# A minibinder against a DUF222 protein

The target was a DUF222 domain-containing protein from Actinomycetes. Its site combined a largely nonpolar helical surface with a neighboring loop.

Target sequence: MAIYYDQPIGKVRLLIADLDESAPILTDEHITGYLDLNDSSVHRAAADALDAIATTESLLSKAIRTQDLATDGPKVATDLRKRAAQLRAKADADDAAAKDEPFFEIVPFASSFRPEGAEYRW

The starting binder, 67 residues in three helices: SQERQPERLLEELERAVAAGTIEAYERLIREAQETLARPDNDAMMDIFLRLLIRLLERFIAEARAQQ

Computed backbone of the complex, before any changes:
């Protein structure tokens, strides 16, 4: 499948590092579901996806650890959940900034107010 | 009565890892791929199956590198 990084689905894939077009971790349908659950917030959808992946990594790591295989799996799951929390904090900060008005002065753009007449030409 | 698929597949993963053979890993990959093709999986099951397959592919690659 192709990844379109200028679209919300593609931006979620970028944030969760699900970039192998031949073997995606999540389908577009799953990512669309996460976006829908989060009011199209890319950061929050990515955080939910990372938590789901982390839960699965924890299960797989537990199963292989009982057979004396590698023990780094719990660190992977913890790191993914930490990244999810960071993405949610970023989304919360962005929402708070938007409610406090933009960081720079908003000047209404009167694109329909280009008056006819030469007085502005002078 | 039937166990939920993730628990059964986790037990099969434990058995495949205990066997430690490429053949055991490939058999479990095939089963996971068949389950993934079902249209009634929820998102968590799909993620589980895809990550299970990736894990088994890593085990196969590691085993081949030791040959």
């Amino acid at each position: 499948m192709a990844i379109y990084y200028d679209q919300p689905i593609g931006k979620v894939r970028l944030l969760i590092a699900d970039l192998d077009e031949s073997a995606p971790i999540l389908t577009d349908e799953h990512i669309t579901g996460y976006l829908d659950l989060n009011d199209s917030s890319v950061h929050r959808a990515a955080a939910d996806a990372l938590d789901a992946i982390a839960t699965t990594e924890s299960l797989l790591s537990k199963a292989i650890r009982t057979q004396d295989l590698a023990t780094d799996g719990p660190k992977v799951a913890t790191d993914l959940r930490k990244r999810a929390a960071q993405l949610r904090a970023k989304a919360d900060a962005d929402d708070a900034a938007a409610k406090d008005e933009p960081f720079f002065e908003i000047v209404p753009f009167a694109s329909s107010f280009r008056p006819e007449g030469a007085e502005y030409r002078w | 009565s039937q166990e939920r698929q993730p628990e059964r597949l986790l037990e099969e993963l434990e058995r495949a890892v205990a066997a430690g053979t490429i053949e055991a890993y490939e058999r479990l990959i095939r089963e996971a791929q068949e389950t993934l093709a079902r249209p009634d999986n929820d998102a968590m099951m799909d993620i589980f199956l895809r990550l299970l397959i990736r894990l088994l592919e890593r085990f196969i690659a590691e085993a081949r590198a030791q040959q």

All structures were predicted, and effects on binding were judged by a computed score rather than measured. A script chose each round's replacements and applied them to the current lead, the best binder so far.

## The helix 3 face and its flanks

Round 1 combined E14S, V17T and I47S. Binder Glu14 had rested on target Ala63 and Ile47 on target Leu26 and Ile53, while Val17 had no consistent partner. The set was computed to be strongly unfavorable. No reliable binding mode emerged, perhaps because serine was too small and polar to cover Ile47's hydrophobic patch.

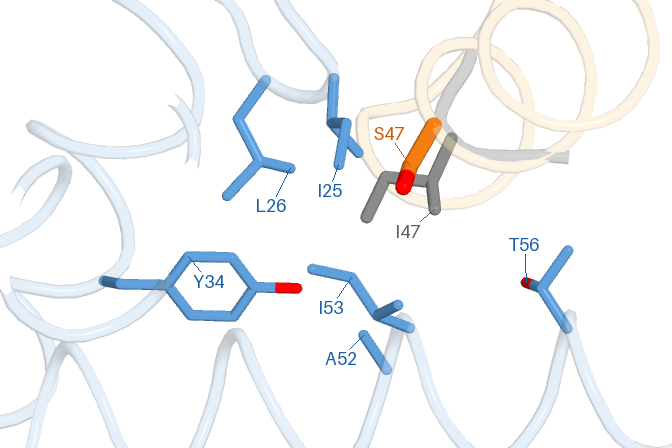
I47S overlaid on the earlier pose near target Leu26 and Ile53, with the old side chain gray, the new one orange and target residues blue. The close-ups each come from a single predicted structure, whose polar contacts are dashed; a bond that most other predictions lack is treated as absent in the text.

Round 2 paired E14T, beside target Ala63, with L51Y, where leucine lay against target Ile25, Ile53 and Thr56. Predicted affinity was essentially unchanged, and the lead stayed. Threonine hydrogen-bonded to the Ala63 backbone, and tyrosine kept leucine's partners while adding target Glu57, suggesting room for a longer side chain.

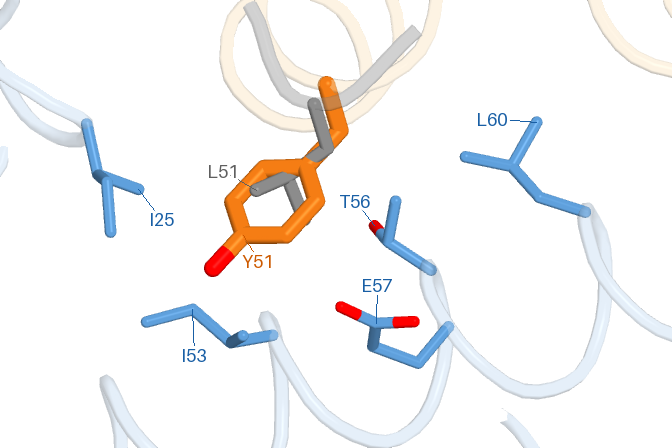
L51Y among target Ile25, Ile53, Thr56 and Glu57.

Round 3 made D40G in a noncontacting binder loop, M44Q against target Ala52 and Thr55, and D46E at a hydrogen bond to target His30. The variant was superior by the score and became the current lead. Glutamate kept the His30 bond, while glutamine bonded to target Thr56 and the Ala52 backbone. An amide can both donate and accept hydrogen bonds, which plausibly helped, though no replacement was tested alone.

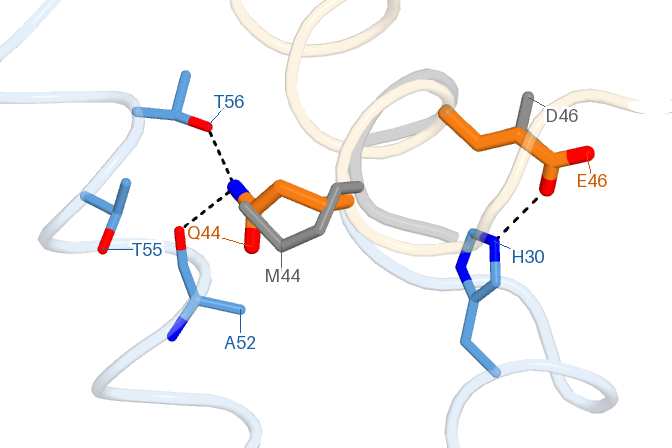
M44Q and D46E with target His30, Ala52, Thr55 and Thr56.

Round 4 tried E14V, E46N and I47V, at residues facing target Ala63, His30 and the Leu26/Ile53 patch, respectively. Together they were expected to reduce affinity sharply. The binder could not be placed with confidence. As in round 1, shortening binder Ile47 was a possible cause, but both rounds also changed Glu14.

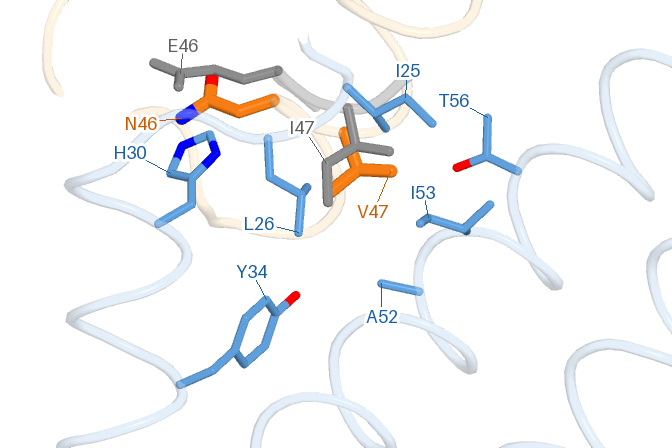
I47V and E46N near target Leu26, His30 and Ile53.

Round 5 brought E14Q, next to target Ala63, and L51M, amid target Ile25, Ile53 and Thr56. The pair was expected to enhance affinity greatly and was carried forward. Glutamine added a bond to the Ala63 backbone, and methionine extended leucine's contacts to target Glu57, although binder Ala43 and Ile47 eased away from target His30 and Ile53. Round 2 had made similar new contacts without benefit, so the difference may have been how well flexible methionine fitted.

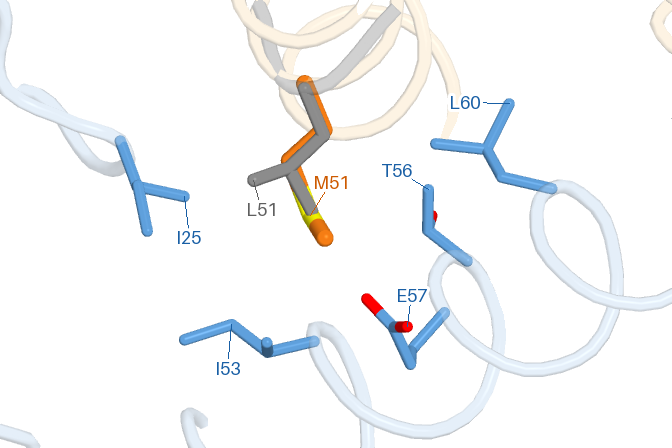
L51M among target Ile25, Ile53, Thr56 and Glu57.

Round 6 introduced A43Y, E46W and M51Y. Alanine had only grazed target His30, glutamate had bonded to it, and methionine had spanned target Ile25, Ile53, Thr56 and Glu57. The result was far inferior by the score. Binder Tyr43 reached target His30, Gly33 and Tyr34, and Trp46 lay on target Leu26, Thr27 and His30 without the hydrogen bond. Tyr51 lacked the Glu57 contact, and binder Arg50 lost its bond to target Pro24. The bulky rings probably disturbed the seating of the helix.

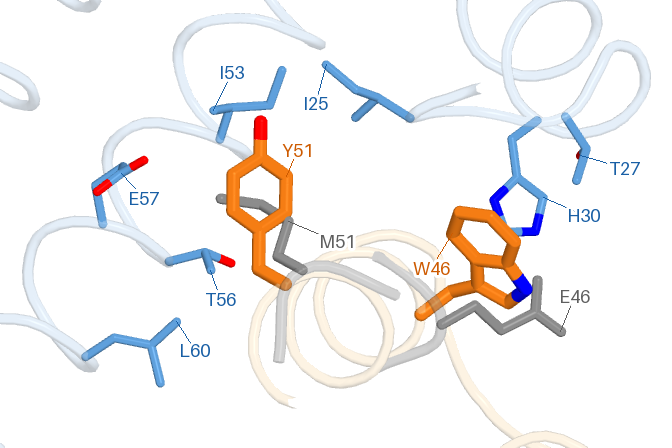
M51Y and E46W with target Ile25, Thr27, His30 and Ile53.

Round 7 combined Q44L, at the glutamine bonded to target Ala52 and Thr56, with I47T, against target Leu26. This was computed to be highly unfavorable. Leucine still touched Ala52 and threonine Leu26, but glutamine's hydrogen bonds disappeared, as did binder Arg50's. Each position had apparently received the opposite polarity to the one it preferred.

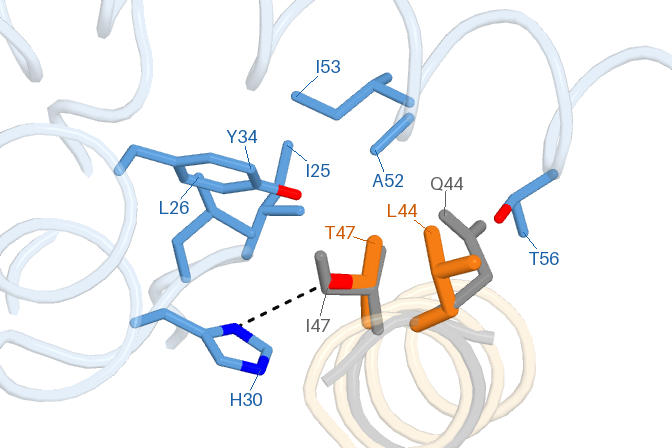
I47T and Q44L near target Leu26, Ala52 and Thr56.

## The surface around target Thr56 and Leu60

In round 8, F48I replaced a ring lying across target Thr56 and Leu60, and L52V shortened another neighbor of Leu60. The pair was inferior by the score. Valine still reached Leu60, but isoleucine met only Thr56, and binder Gln44 let go of target Ala52. The smaller side chains likely covered this surface less fully.

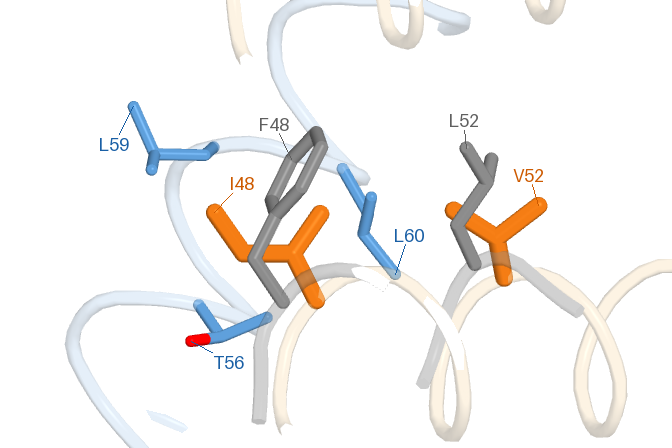
F48I and L52V facing target Thr56, Leu59 and Leu60.

Round 9 made L13V against target Ile64, F48Q over target Thr56 and Leu60, and M51R beside target Ile25 and Ile53. These were expected to reduce affinity severely. No dependable pose was found, plausibly because an amide and a charge were costly to bury among nonpolar groups.

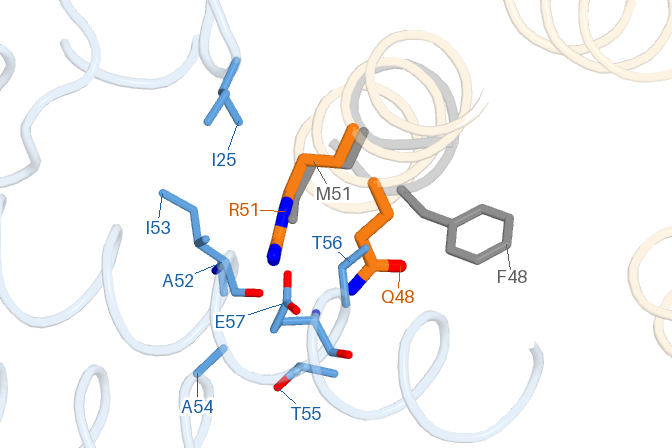
M51R and F48Q overlaid on the earlier pose near target Ile25, Ile53 and Thr56.

Round 10 tested L10M, on target Leu59, Leu60 and Ala63, with E46D at the His30 bond and F48L over target Thr56 and Leu60. The combination was computed to be unfavorable. Methionine and leucine kept their predecessors' partners, but aspartate touched His30 without bonding, and binder Gln44 lost target Ala52. Aspartate had made that bond in the starting design, so a subtle shift seemed likelier than insufficient reach alone.

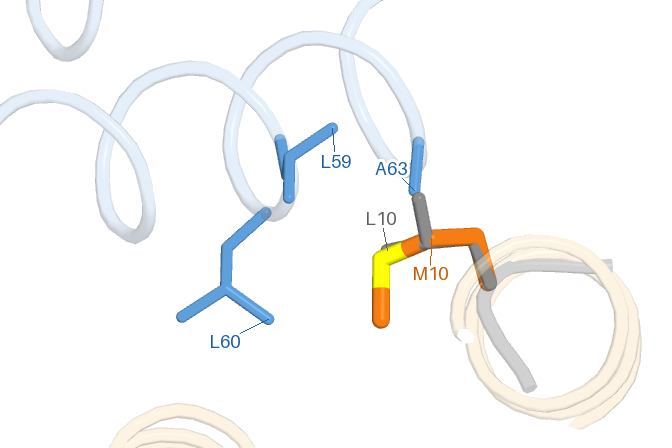
L10M beside target Leu59, Leu60 and Ala63.

Round 11 put L10W on the same Leu59 patch, R50A at the bond to the target's Pro24 backbone, and M51R beside target Ile25 and Ile53. The variant was markedly inferior by the score. Its placement was uncertain, as with the previous Arg51 variant, although tryptophan's bulk or the deleted bond could also have contributed.

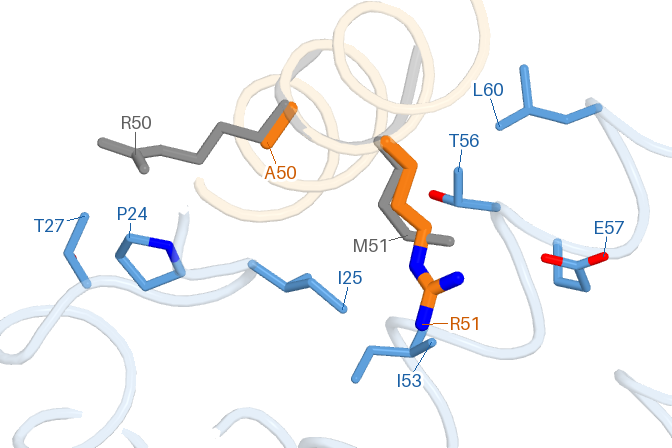
M51R and R50A overlaid on the earlier pose near target Pro24, Ile25 and Ile53.

Round 12, with Q44H and F48T, altered two partners of target Thr56 that also held target Ala52 and Leu60, respectively. It was computed to be very unfavorable. Histidine merely brushed the target, threonine kept only Thr56, and binder Leu52 parted from Leu60. Polar anchoring and hydrophobic cover seemed to have suffered together.

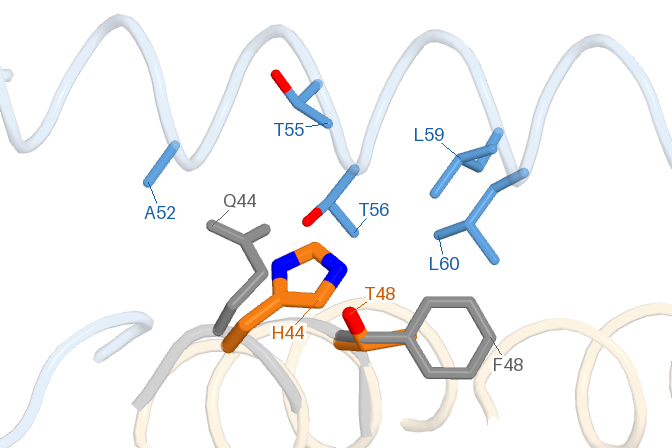
Q44H and F48T with target Ala52, Thr56 and Leu60.

## Target Ala63, Ile64 and the adjoining surface

Round 13 combined L13W against target Ile64, M51H beside target Ile25 and Ile53, and R54F, where arginine touched Ile25 and bonded to the target's Ala23 backbone. The set was expected to reduce affinity substantially. Tryptophan bonded to the backbone of target Leu60, and histidine to target Ile53, Thr56 and Glu57. However, phenylalanine kept only Ile25, and binder Gln44 lost all its contacts. The new bonds presumably did not repay those losses and the cost of burying histidine.

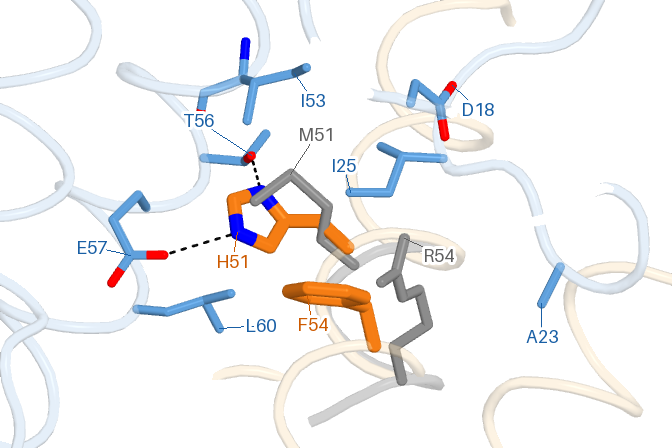
M51H and R54F near target Ala23, Ile25, Thr56 and Glu57.

Round 14 changed two residues touching target Ile64, through L13M and F59A. The design was far inferior by the score. It gave no trustworthy pose, perhaps because removing the phenylalanine ring left a gap beside Ile64 or between the binder's own helices.

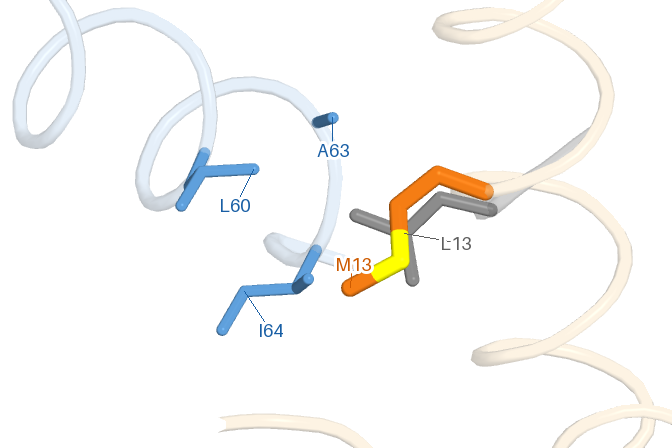
L13M overlaid on the earlier pose beside target Leu60, Ala63 and Ile64.

Round 15 paired Q14W, at the bond to target Ala63, with L55Y, against target Leu60. This was computed to be unfavorable. Tyrosine bonded to target Glu57 and touched Leu60 and Ile64, while tryptophan only skimmed target Ala63 and Thr66. The added bulk may have fitted poorly, but the contacts did not settle the cause.

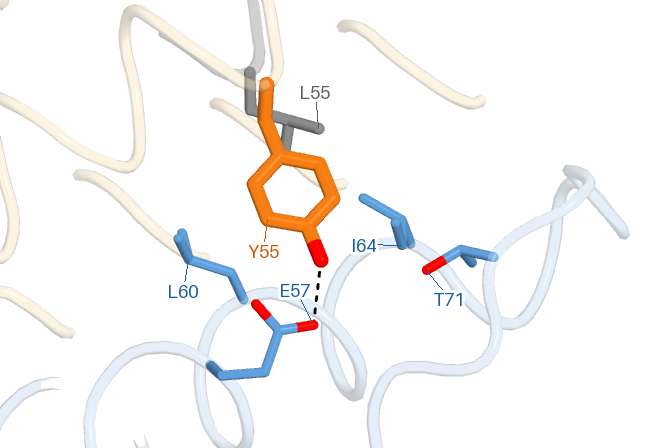
L55Y among target Glu57, Leu60 and Ile64.

Round 16 restored glutamate beside target Ala63 with Q14E and added T35I, away from the interface on binder helix 2. It was comparable by the score and was not adopted. Glutamate touched target Ala63 and Gln67 without the backbone bond, and isoleucine found no stable partner. That bond therefore looked dispensable, pointing to binder Met51 as the likelier source of round 5's gain.

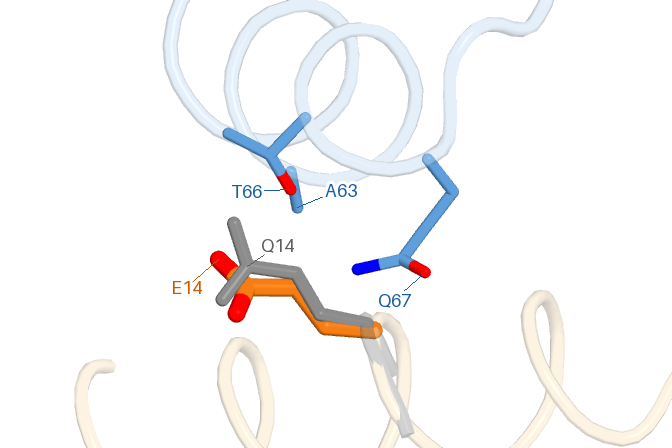
Q14E near target Ala63, Thr66 and Gln67.

Round 17 made Q44T, at the bonds to target Ala52 and Thr56, and L52I, against target Leu60. The pair was expected to reduce affinity steeply. The complex could not be modelled reliably. Threonine may have lacked glutamine's reach, and both new residues were beta-branched, which helices tend to disfavor.

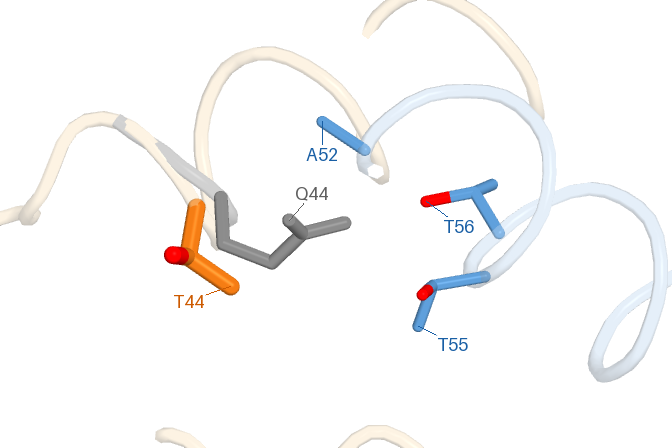
Q44T overlaid on the earlier pose beside target Ala52, Thr55 and Thr56.

Round 18 joined V17I, at a valine now touching target Ile64, with L52E, against target Leu60. It was computed to be strongly unfavorable. The binder shifted: isoleucine added target Ala63 and Gln67, glutamate scarcely met Leu60, and binder Leu10, Leu13 and Gln14 lost contacts. A carboxylate facing a hydrophobic surface was the likelier cause.

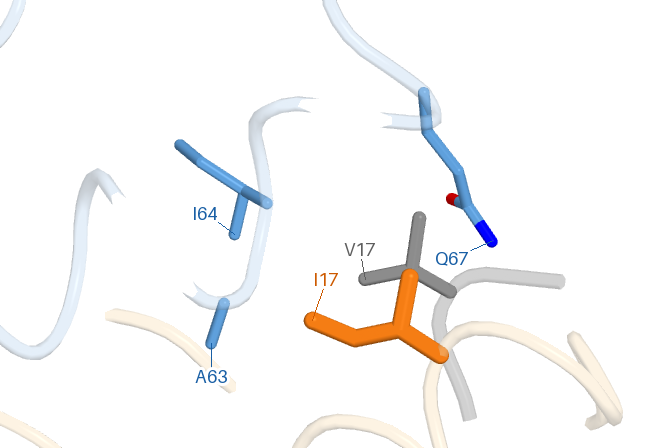
V17I beside target Ala63, Ile64 and Gln67.

## The whole interface

The best design came from round 5 and carried E14Q, D40G, M44Q, D46E and L51M. It was far superior to the start by the score, with a confidently predicted interface.

Final sequence: SQERQPERLLEELQRAVAAGTIEAYERLIREAQETLARPGNDAQMEIFLRMLIRLLERFIAEARAQQ

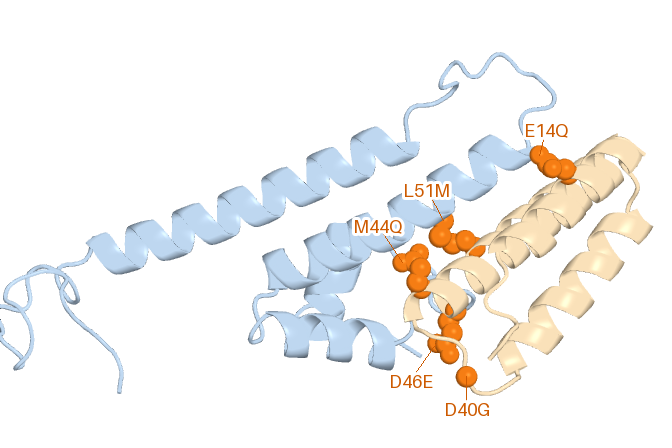
The final complex, with the target pale blue, the binder pale orange and side chains that differ from the start as orange spheres.

The predictions favored a hydrophobic center on binder helix 3: flexible Met51 among target Ile25, Ile53, Thr56 and Glu57, Ile47 on target Leu26, and aromatic Phe48 with Leu52 and Leu55 over target Leu60. Binder Leu10 extended that cover, while Leu13, Val17 and Phe59 surrounded target Ile64. Around this center they favored long hydrogen-bonding side chains: Gln44 to target Ala52 and Thr56, Glu46 to target His30, and Arg50 and Arg54 to the target's loop backbone. Binder position 14 tolerated several polar residues.

Because replacements always came in groups, these preferences remained inferences. The predictions argued against shrinking the central side chains, placing charges at binder positions 51 or 52, and adding bulky rings whose new contacts came at the expense of existing ones.